Designing a nanobody against an EthD domain-containing protein

The target is an EthD domain-containing protein from Exidia glandulosa HHB12029: MVPLVKFAIFLKRKEGLSVEAFNKQYAPSSSSHSNFSWSESHAALFKRIPIAQKNLVKYVQYHINAEASAIIGTVMPIVSFDGAAIFYARSQEELLAVFRHPEYLSVVVPDEESFIDRPASQVMVGYEEVKLESVQV

The starting binder is a nanobody (VHH): QVKLEESGGGLVQAGGSLRLSCAASGSTSGLLVVGWFRQAPGKEREFVADILLDRDKTYYADSVKGRFTIYRDNYKNTVYLQMNSLKPEDTAVYYCNAYDDETDELYWGQGTQVTVSS

Predicted complex (target, then binder):
């Protein structure tokens, strides 16, 4: 019926932070819990907040593939963002309630400020409409 | 499964101190975030403090910064909340909360009462 509301937040790395340093903080880990990556710890902080548990339907981290971006960049323009955080909710109000919540502001925002340039990051708000879906996954 | 047991609550005069404990038992190897929340009568449960177990990084609500300290023991099975310079508005039931990143499960304790008299 009414599609999910989607926030796609395009992220810029903090000024002075190298691409390599940002990728270490944002990239997923392949190791055990005793050595959780920064990106897993950040996602855990966000997912654990009760308002996020209540209101978010889906939370996706989009990770840049630098090699693929270099190749594709020879044929079409590449965006100048370092990644994206993508959120889905049943309504805009439920999604905004997460980002206005004191716990989000006290926990998630300070963690983001260690590696994200929040003023330079930009949001697209909308919904998805699937036009083609292959069974080859 | 994880069980959380809070202790250390009680009655204290304003300006006093208490230390709360949250002992985790069961399958605790996946726990990544442990924190404290509180709920005063007639109010919604509010965030107090968090600790990331992988790095000992801490976060605090503005209302408790400089007065409360969250930390864990050397064995990582117990998380503490040291509460100093207590005020009557700190009176609440304090709940421990833990998040297991391996299972995506959130656990709550039963709560411990803190009462601060003037």
């Amino acid at each position: 019926m009414v599609p999910l509301v989607k926030f796609a937040i395009f992220l810029k790395r903090k000024e002075g932070l190298s691409v390599e340093a940002f990728n270490k903080q944002y990239a997923p880990s392949s190791s055990s819990h005793s050595n959780f990556s920064w990106s897993e710890s950040h996602a855990a902080l966000f997912k654990r907040i009760p308002i996020a548990q209540k209101n978010l339907v889906k939370y996706v981290q989009y990770h840049i593939n630098a090699e693929a971006s270099a190749i594709i960049g020879t044929v079409m323009p590449i965006v100048s963002f370092d990644g994206a955080a993508i959120f889905y909710a049943r309504s805009q109000e439920e999604l905004l309630a997460v980002f206005r919540h004191p716990e989000y502001l006290s926990v998630v925002v300070p963690d983001e400020e260690s590696f994200i340039d929040r003023p330079a990051s930009q949001v697209m708000v909308g919904y998805e409409e699937v036009k083609l879906e292959s069974v080859q996954v | 499964q994880v069980k959380l047991e809070e202790s250390g609550g009680g009655l204290v005069q304003a300006g006093g101190s208490l230390r709360l404990s949250c002992a985790a038992s069961g399958s605790t190897s996946g726990l990544l975030v442990v924190g404290w929340f509180r709920q005063a009568p007639g109010k919604e449960r509010e965030f107090v403090a968090d600790i990331l177990l992988d790095r000992d990084k801490t976060y605090y609500a503005d209302s408790v910064k400089g007065r409360f300290t969250i930390y864990r023991d050397n064995y990582k099975n117990t998380v503490y909340l040291q509460m100093n310079s207590l005020k009557p508005e700190d009176t609440a039931v304090y709940y421990c909360n833990a998040y297991d990143d391996e299972t995506d499960e959130l656990y709550w304790g039963q709560g411990t009462q803190v009462t601060v008299s003037s």

The site is mostly helical. One stretch of the target offers nonpolar F36, A44 and L45, polar S41, acidic E40, and basic K47 and R48, followed by P50, Q53 and K54. Another offers V107 and P110 between acidic E103 and D111. The nanobody meets this surface with its three variable loops (CDRs) and part of its framework. Residues are numbered sequentially along each chain, not by an antibody scheme.

All structures and binding effects here are computed predictions, not experimental findings. Each mutant is made from the best design so far and compared with it.

1. Binder L106, in CDR3, lies against target R48 and Q53. What does L106I do? Predicted binding is improved, and the edit is kept. Isoleucine touches the same residues, while binder D54 loses a hydrogen bond to target S41, so the contacts do not explain the gain. Branching closer to the backbone may simply fit better here.

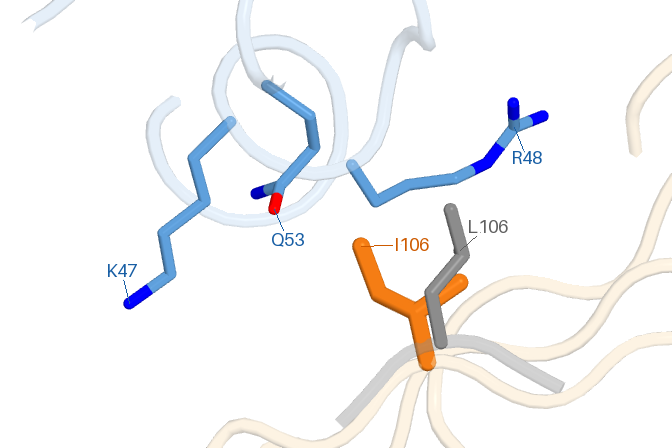
L106I is shown with target K47, R48 and Q53, with the old side chain gray, the new one orange and target residues blue. Dashes in these pictures mark polar contacts in a single prediction; the text goes by what most predictions agree on, which may be fewer bonds.

2. In CDR2, binder D54 grazes target S41, while binder Y59 covers target L45, V107 and P110 and hydrogen-bonds to D111. How do D54V and Y59V fare together? Predicted affinity decreases sharply, and the mutant is dropped. It has no reliable placement on the target. Valine lacks both the reach and the hydroxyl of tyrosine, which may matter, but either edit could be responsible.

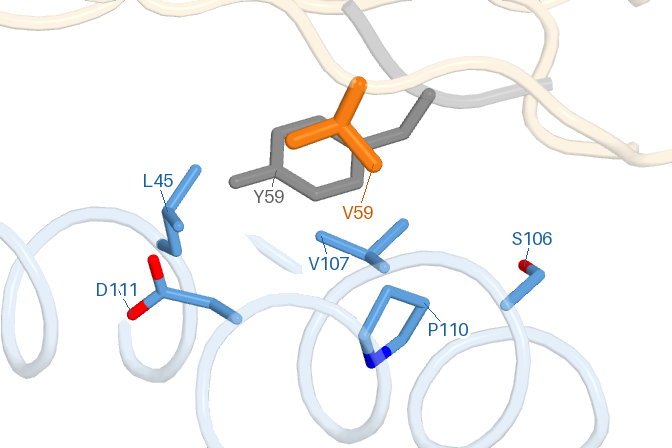
Y59V is shown with target L45, V107, P110 and D111.

3. Binder G35, in CDR1, only brushes target R48. Binder D50, in CDR2, forms a salt bridge with that arginine but also sits near the like charge of target E103. What follows from G35D with D50Y? The mutant is a far poorer predicted binder and is set aside. Its contacts are uncertain. Tyrosine cannot keep the salt bridge, and both edits add bulk near target R48, so lost pairing and crowding are both plausible.

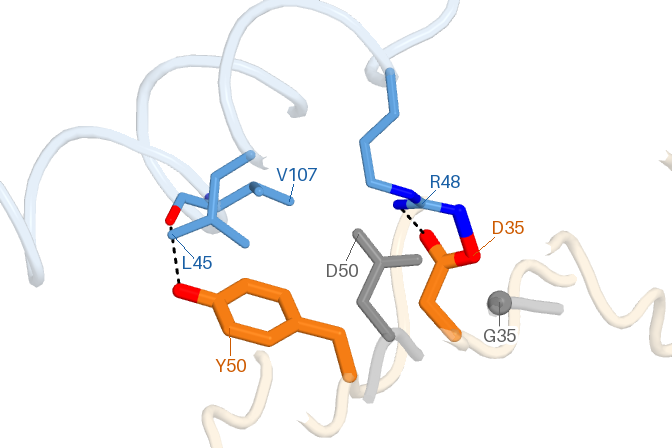
D50Y and G35D are shown with target L45, R48 and V107.

4. Binder D104, in CDR3, pairs its negative charge with target K47. How does D104Q change things? Predicted binding is reduced, so aspartate stays. The neutral glutamine makes only glancing contact with the lysine, and binder V33 comes away from target R48. Because this edit stands alone, it suggests that the salt bridge is useful.

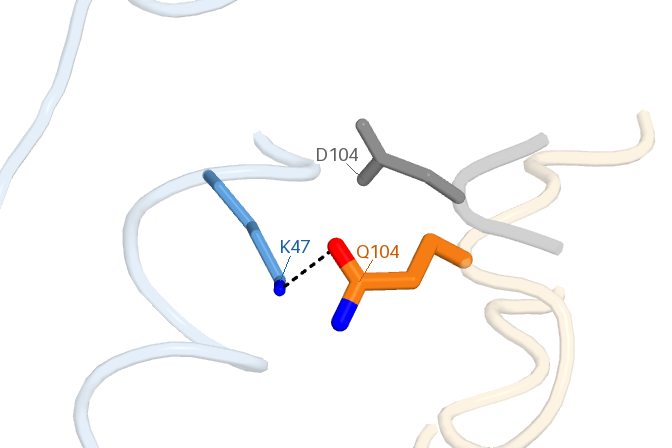
D104Q is shown beside target K47.

5. Binder Y59 spans target L45, V107 and P110, with a hydrogen bond to acidic D111. What happens with Y59R? Predicted affinity decreases, and tyrosine is retained. Arginine forms a salt bridge with target D111, hydrogen-bonds to S41 and still touches L45, but it leaves V107 and P110 and approaches positive R48. The nanobody shifts, and its L32 and V33 lose target A44. The new polar contacts probably do not repay the lost packing and added repulsion.

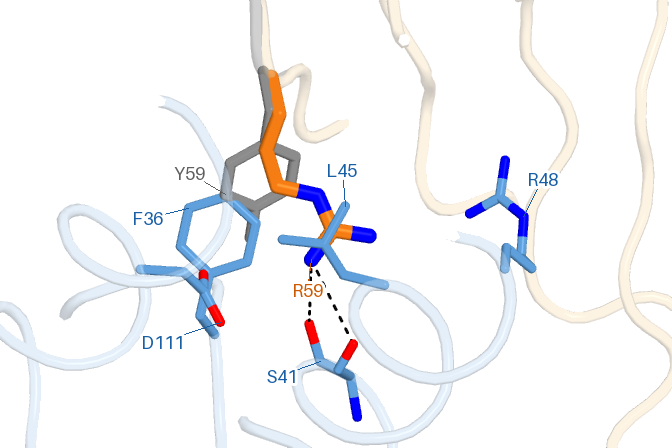
Y59R is shown with target S41, L45, R48 and D111, the old binder laid onto the new pose.

6. Binder D50 has both an opposite charge, target R48, and a like charge, target E103, as neighbors. What does removing its side chain through D50G do? Predicted binding is greatly reduced, and the edit is discarded. No dependable bound structure emerges. The likely lesson is that the salt bridge to the arginine is worth more than any relief from the glutamate.

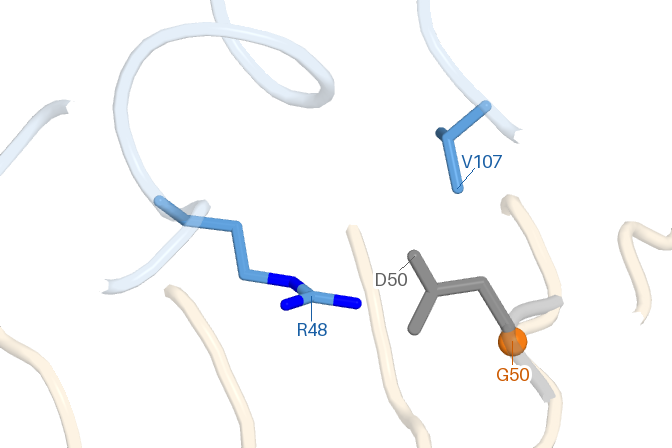
D50G is shown with target R48 and V107, the mutant laid onto the earlier design's pose.

7. Binder R55, in CDR2, hydrogen-bonds to target S41, and binder I106 rests on target R48 and Q53. Where do R55L and I106N lead? They give a much poorer predicted binder, and neither is kept. How it would sit on the target is unclear. Leucine has no side-chain hydrogen-bond donor, and asparagine offers less nonpolar surface than isoleucine, but the effects cannot be separated.

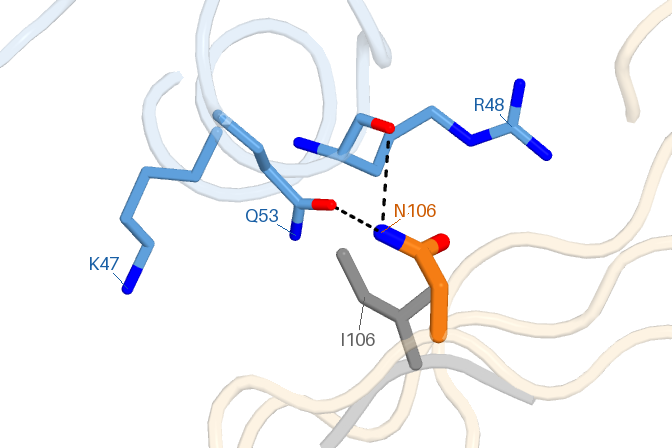
I106N is shown with target K47, R48 and Q53.

8. Binder L31, in CDR1, has no lasting contact with the target, and binder D101, in CDR3, now just skims target E40 and A44. What comes of L31I with D101N? Predicted affinity increases, and both edits carry forward. Binder I31 stays off the target, while N101 lightly touches target E40, A44 and K47. Binder D54 regains its hydrogen bond to target S41, though binder V33 loses target R48. Removing a negative charge near target E40 may help, but an indirect effect of L31I is also possible.

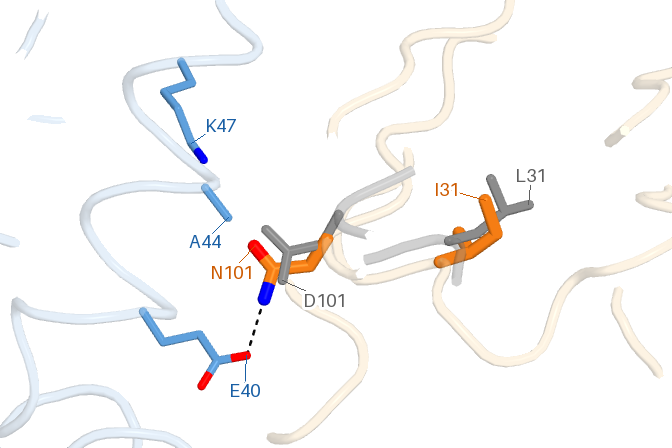
D101N and L31I are shown with target E40, A44 and K47.

9. Binder L52, in CDR2, sits against target S41, and binder D104 has its salt bridge to target K47. How does the design respond to L52M and D104R? Predicted affinity decreases steeply, and both edits are left behind. The mutant cannot be placed with confidence. Putting a positive charge beside the lysine is a likely cause, consistent with D104Q, although the methionine may contribute.

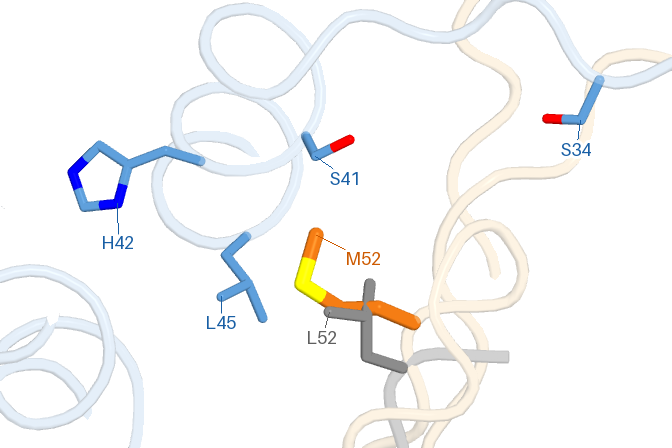
L52M is shown with target S34, S41, H42 and L45.

10. Binder L53, in CDR2, makes no consistent target contact, while binder N97, in CDR3, hydrogen-bonds to target R48. What is the effect of L53S with N97D? This mutant is a better predicted binder and becomes the best design so far. Binder D97 joins D50 in forming a salt bridge with target R48. Binder E44, in the framework, gains one with target K54, and binder D50 is no longer close to target E103. Fuller pairing of the arginine is an appealing explanation, but the serine's share is unknown.

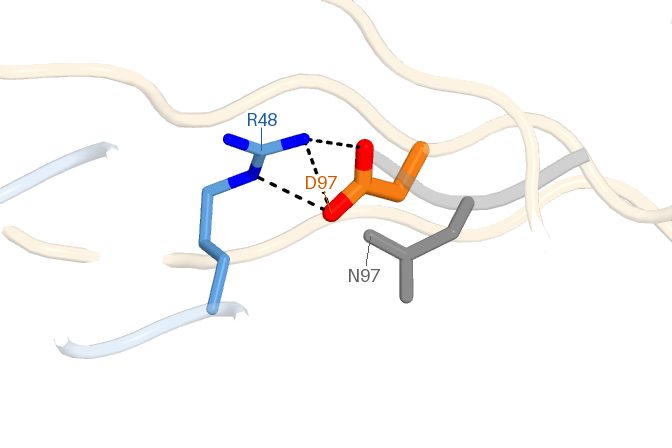
N97D is shown beside target R48.

11. Binder G30, in CDR1, grazes target F36, and binder Y59 still reaches across target L45, V107, P110 and D111. What do G30A and Y59K bring? Predicted binding is strongly reduced, so neither is adopted. Alanine makes no steady contact. Lysine keeps target L45 and forms a salt bridge with D111, but gives up V107 and P110. The nanobody moves, and its E44 parts from target K54. As with Y59R, charge seems a poor substitute for the ring, though G30A may also cost something.

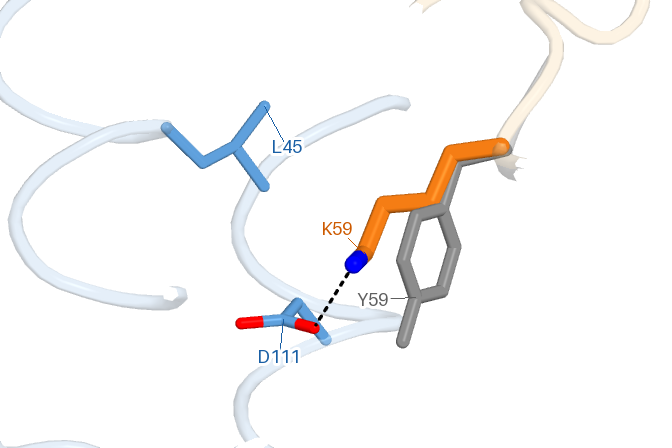
Y59K is shown with target L45 and D111, the old binder laid onto the new pose.

12. Binder L32, in CDR1, nestles among target F36, E40, S41 and A44. Binder Y99, in CDR3, lies along target A44, K47 and R48 and hydrogen-bonds to the lysine. How do L32H and Y99P turn out? The result is a far poorer predicted binder, which is dropped. Histidine loses target F36 and A44, proline loses target K47, and the nanobody changes position. A more polar side chain at 32 and a shorter, backbone-constraining one at 99 could each disturb the fit.

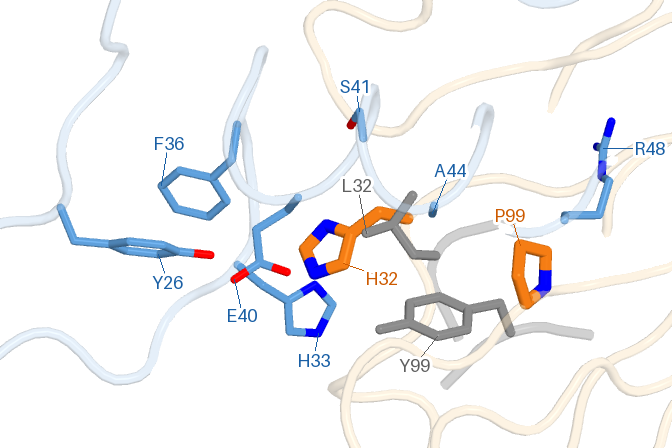
L32H and Y99P are shown with target F36, E40, S41, A44 and R48.

13. With binder L32 again touching target F36, E40, S41 and A44, what does L32W do alone? Predicted affinity decreases greatly, and leucine stays. Tryptophan keeps those partners except S41. Binder L52 also loses target S41, and the salt bridge from binder E44 to target K54 disappears, although binder K57 gains one with target D111. The large ring probably keeps neighboring residues from settling as they did.

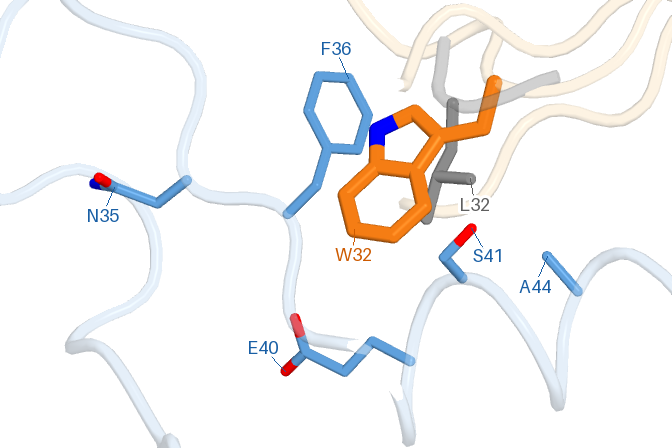
L32W is shown with target F36, E40, S41 and A44.

14. Binder I106 now leans on target R48 alone. What happens when I106Q puts an amide there? Predicted binding is much reduced, so isoleucine remains. Glutamine still touches the arginine and adds a hydrogen bond to target Q53. Elsewhere, binder L32 and L52 lose target S41, and binder D50 loses target L45. An amide must give up bonds to water as it enters an interface, so the new bond may be too small a gain to offset the lost packing.

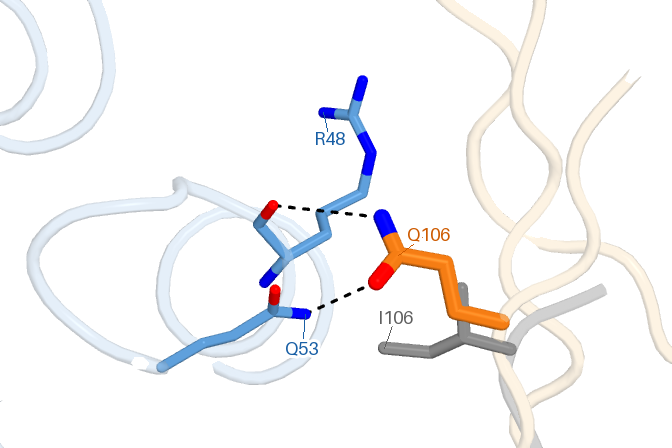
I106Q is shown with target R48 and Q53.

15. Binder D50 touches target L45 and keeps its salt bridge to R48. How does D50E, with the same charge on a longer side chain, compare? It is a much poorer predicted binder and is not kept. Glutamate still pairs with target R48, but trades L45 for V107 and comes close to negative E103. Binder F47 loses a backbone hydrogen bond to target E103, and binder E44 loses its salt bridge. Length appears to matter here as well as charge.

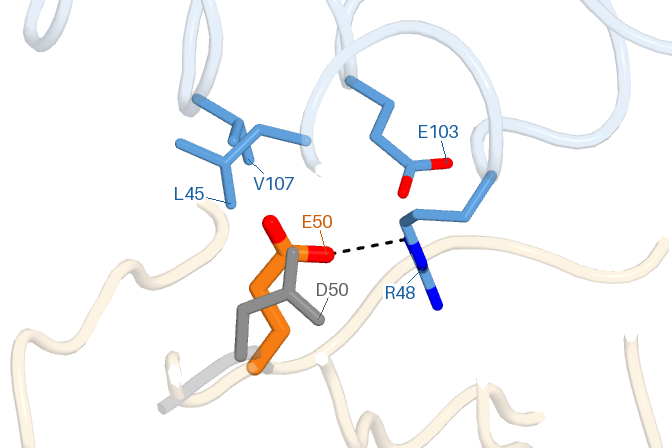
D50E is shown with target L45, R48, E103 and V107.

16. Binder Y59 contacts target L45, V107, P110 and D111, while binder N101 now rests on target F36 and hydrogen-bonds to E40. What results from Y59N with N101K? Predicted affinity decreases by a wide margin, and both edits are discarded. Binder K101 forms a salt bridge with target E40 but leaves F36, and binder N59 scarcely reaches target L45 and V107. Lost packing at either position may outweigh the new charge pairing.

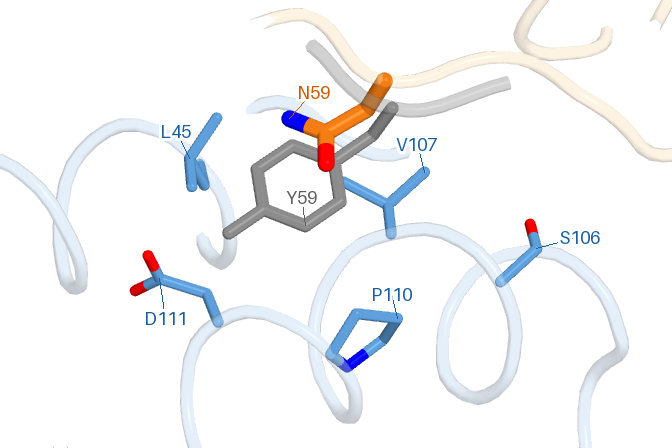
Y59N is shown with target L45, V107, P110 and D111.

17. Binder D50 meets target L45 and R48, and binder Y99 meets target A44, K47 and R48. What if D50E is combined with Y99W? Predicted binding is severely reduced, and the mutant is set aside. There is no trustworthy arrangement from which to read contacts. D50E alone already causes a large drop, so this says little about tryptophan at 99.

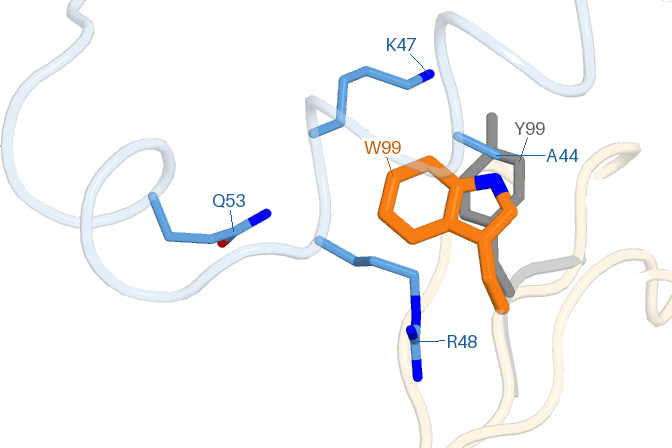
Y99W is shown with target A44, K47, R48 and Q53.

18. Binder L32 lies among target F36, E40, S41 and A44, and binder Y59 across target L45, V107, P110 and D111. How do L32I and Y59V fare? The mutant is a poorer predicted binder, and neither edit is kept. Isoleucine loses target S41, and valine retains only target V107. Binder K57 gains a salt bridge to target D111, apparently without making up the difference. The missing tyrosine contacts are a likely cause, but neither edit is tested alone.

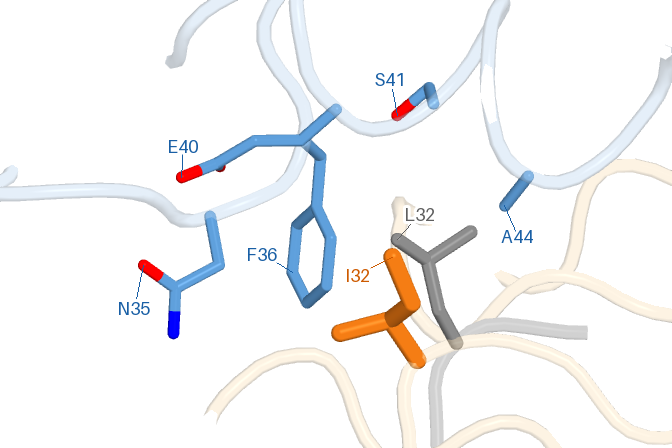
L32I is shown with target F36, E40, S41 and A44.

The best design overall is mutant 10, which carries L31I, L53S, N97D, D101N and L106I. It is a far better predicted binder than the starting nanobody, and its interface is modelled with confidence.

Its sequence is: QVKLEESGGGLVQAGGSLRLSCAASGSTSGILVVGWFRQAPGKEREFVADILSDRDKTYYADSVKGRFTIYRDNYKNTVYLQMNSLKPEDTAVYYCDAYDNETDEIYWGQGTQVTVSS

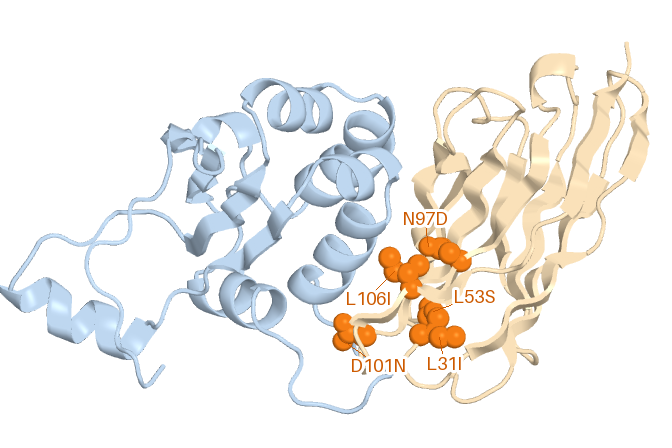
The whole final complex is shown with the target pale blue, the binder pale orange and the side chains that differ from the start as orange spheres.

What does this target want from a binder? The predictions favor short acidic side chains facing its R48 and K47. Binder position 50 does best with aspartate, as both glycine and the longer glutamate fare far worse. Aspartate is also preferred to glutamine at binder position 104. Binder D97, facing target R48, and neutral binder N101, beside target E40, suit the same pattern of charge, though each arrives with a second edit.

Around these charges, the predictions favor closely fitted packing. That means leucine at binder position 32, against target F36 and A44, isoleucine at binder position 106, against target R48, and tyrosine at binder position 59, covering target L45, V107 and P110 while hydrogen-bonding to D111. Binder Y99 and L52 also line the interface but are never changed alone, and binder V33, F37, E44 and F47 make contacts whose value is untested.

The predictions argue against removing the acids at binder positions 50 and 104, putting a bulky ring at 32, making 106 polar, or trading the tyrosine at 59 for a positive charge. On this surface, a new salt bridge or hydrogen bond often accompanies lower predicted affinity when the surrounding packing is disturbed.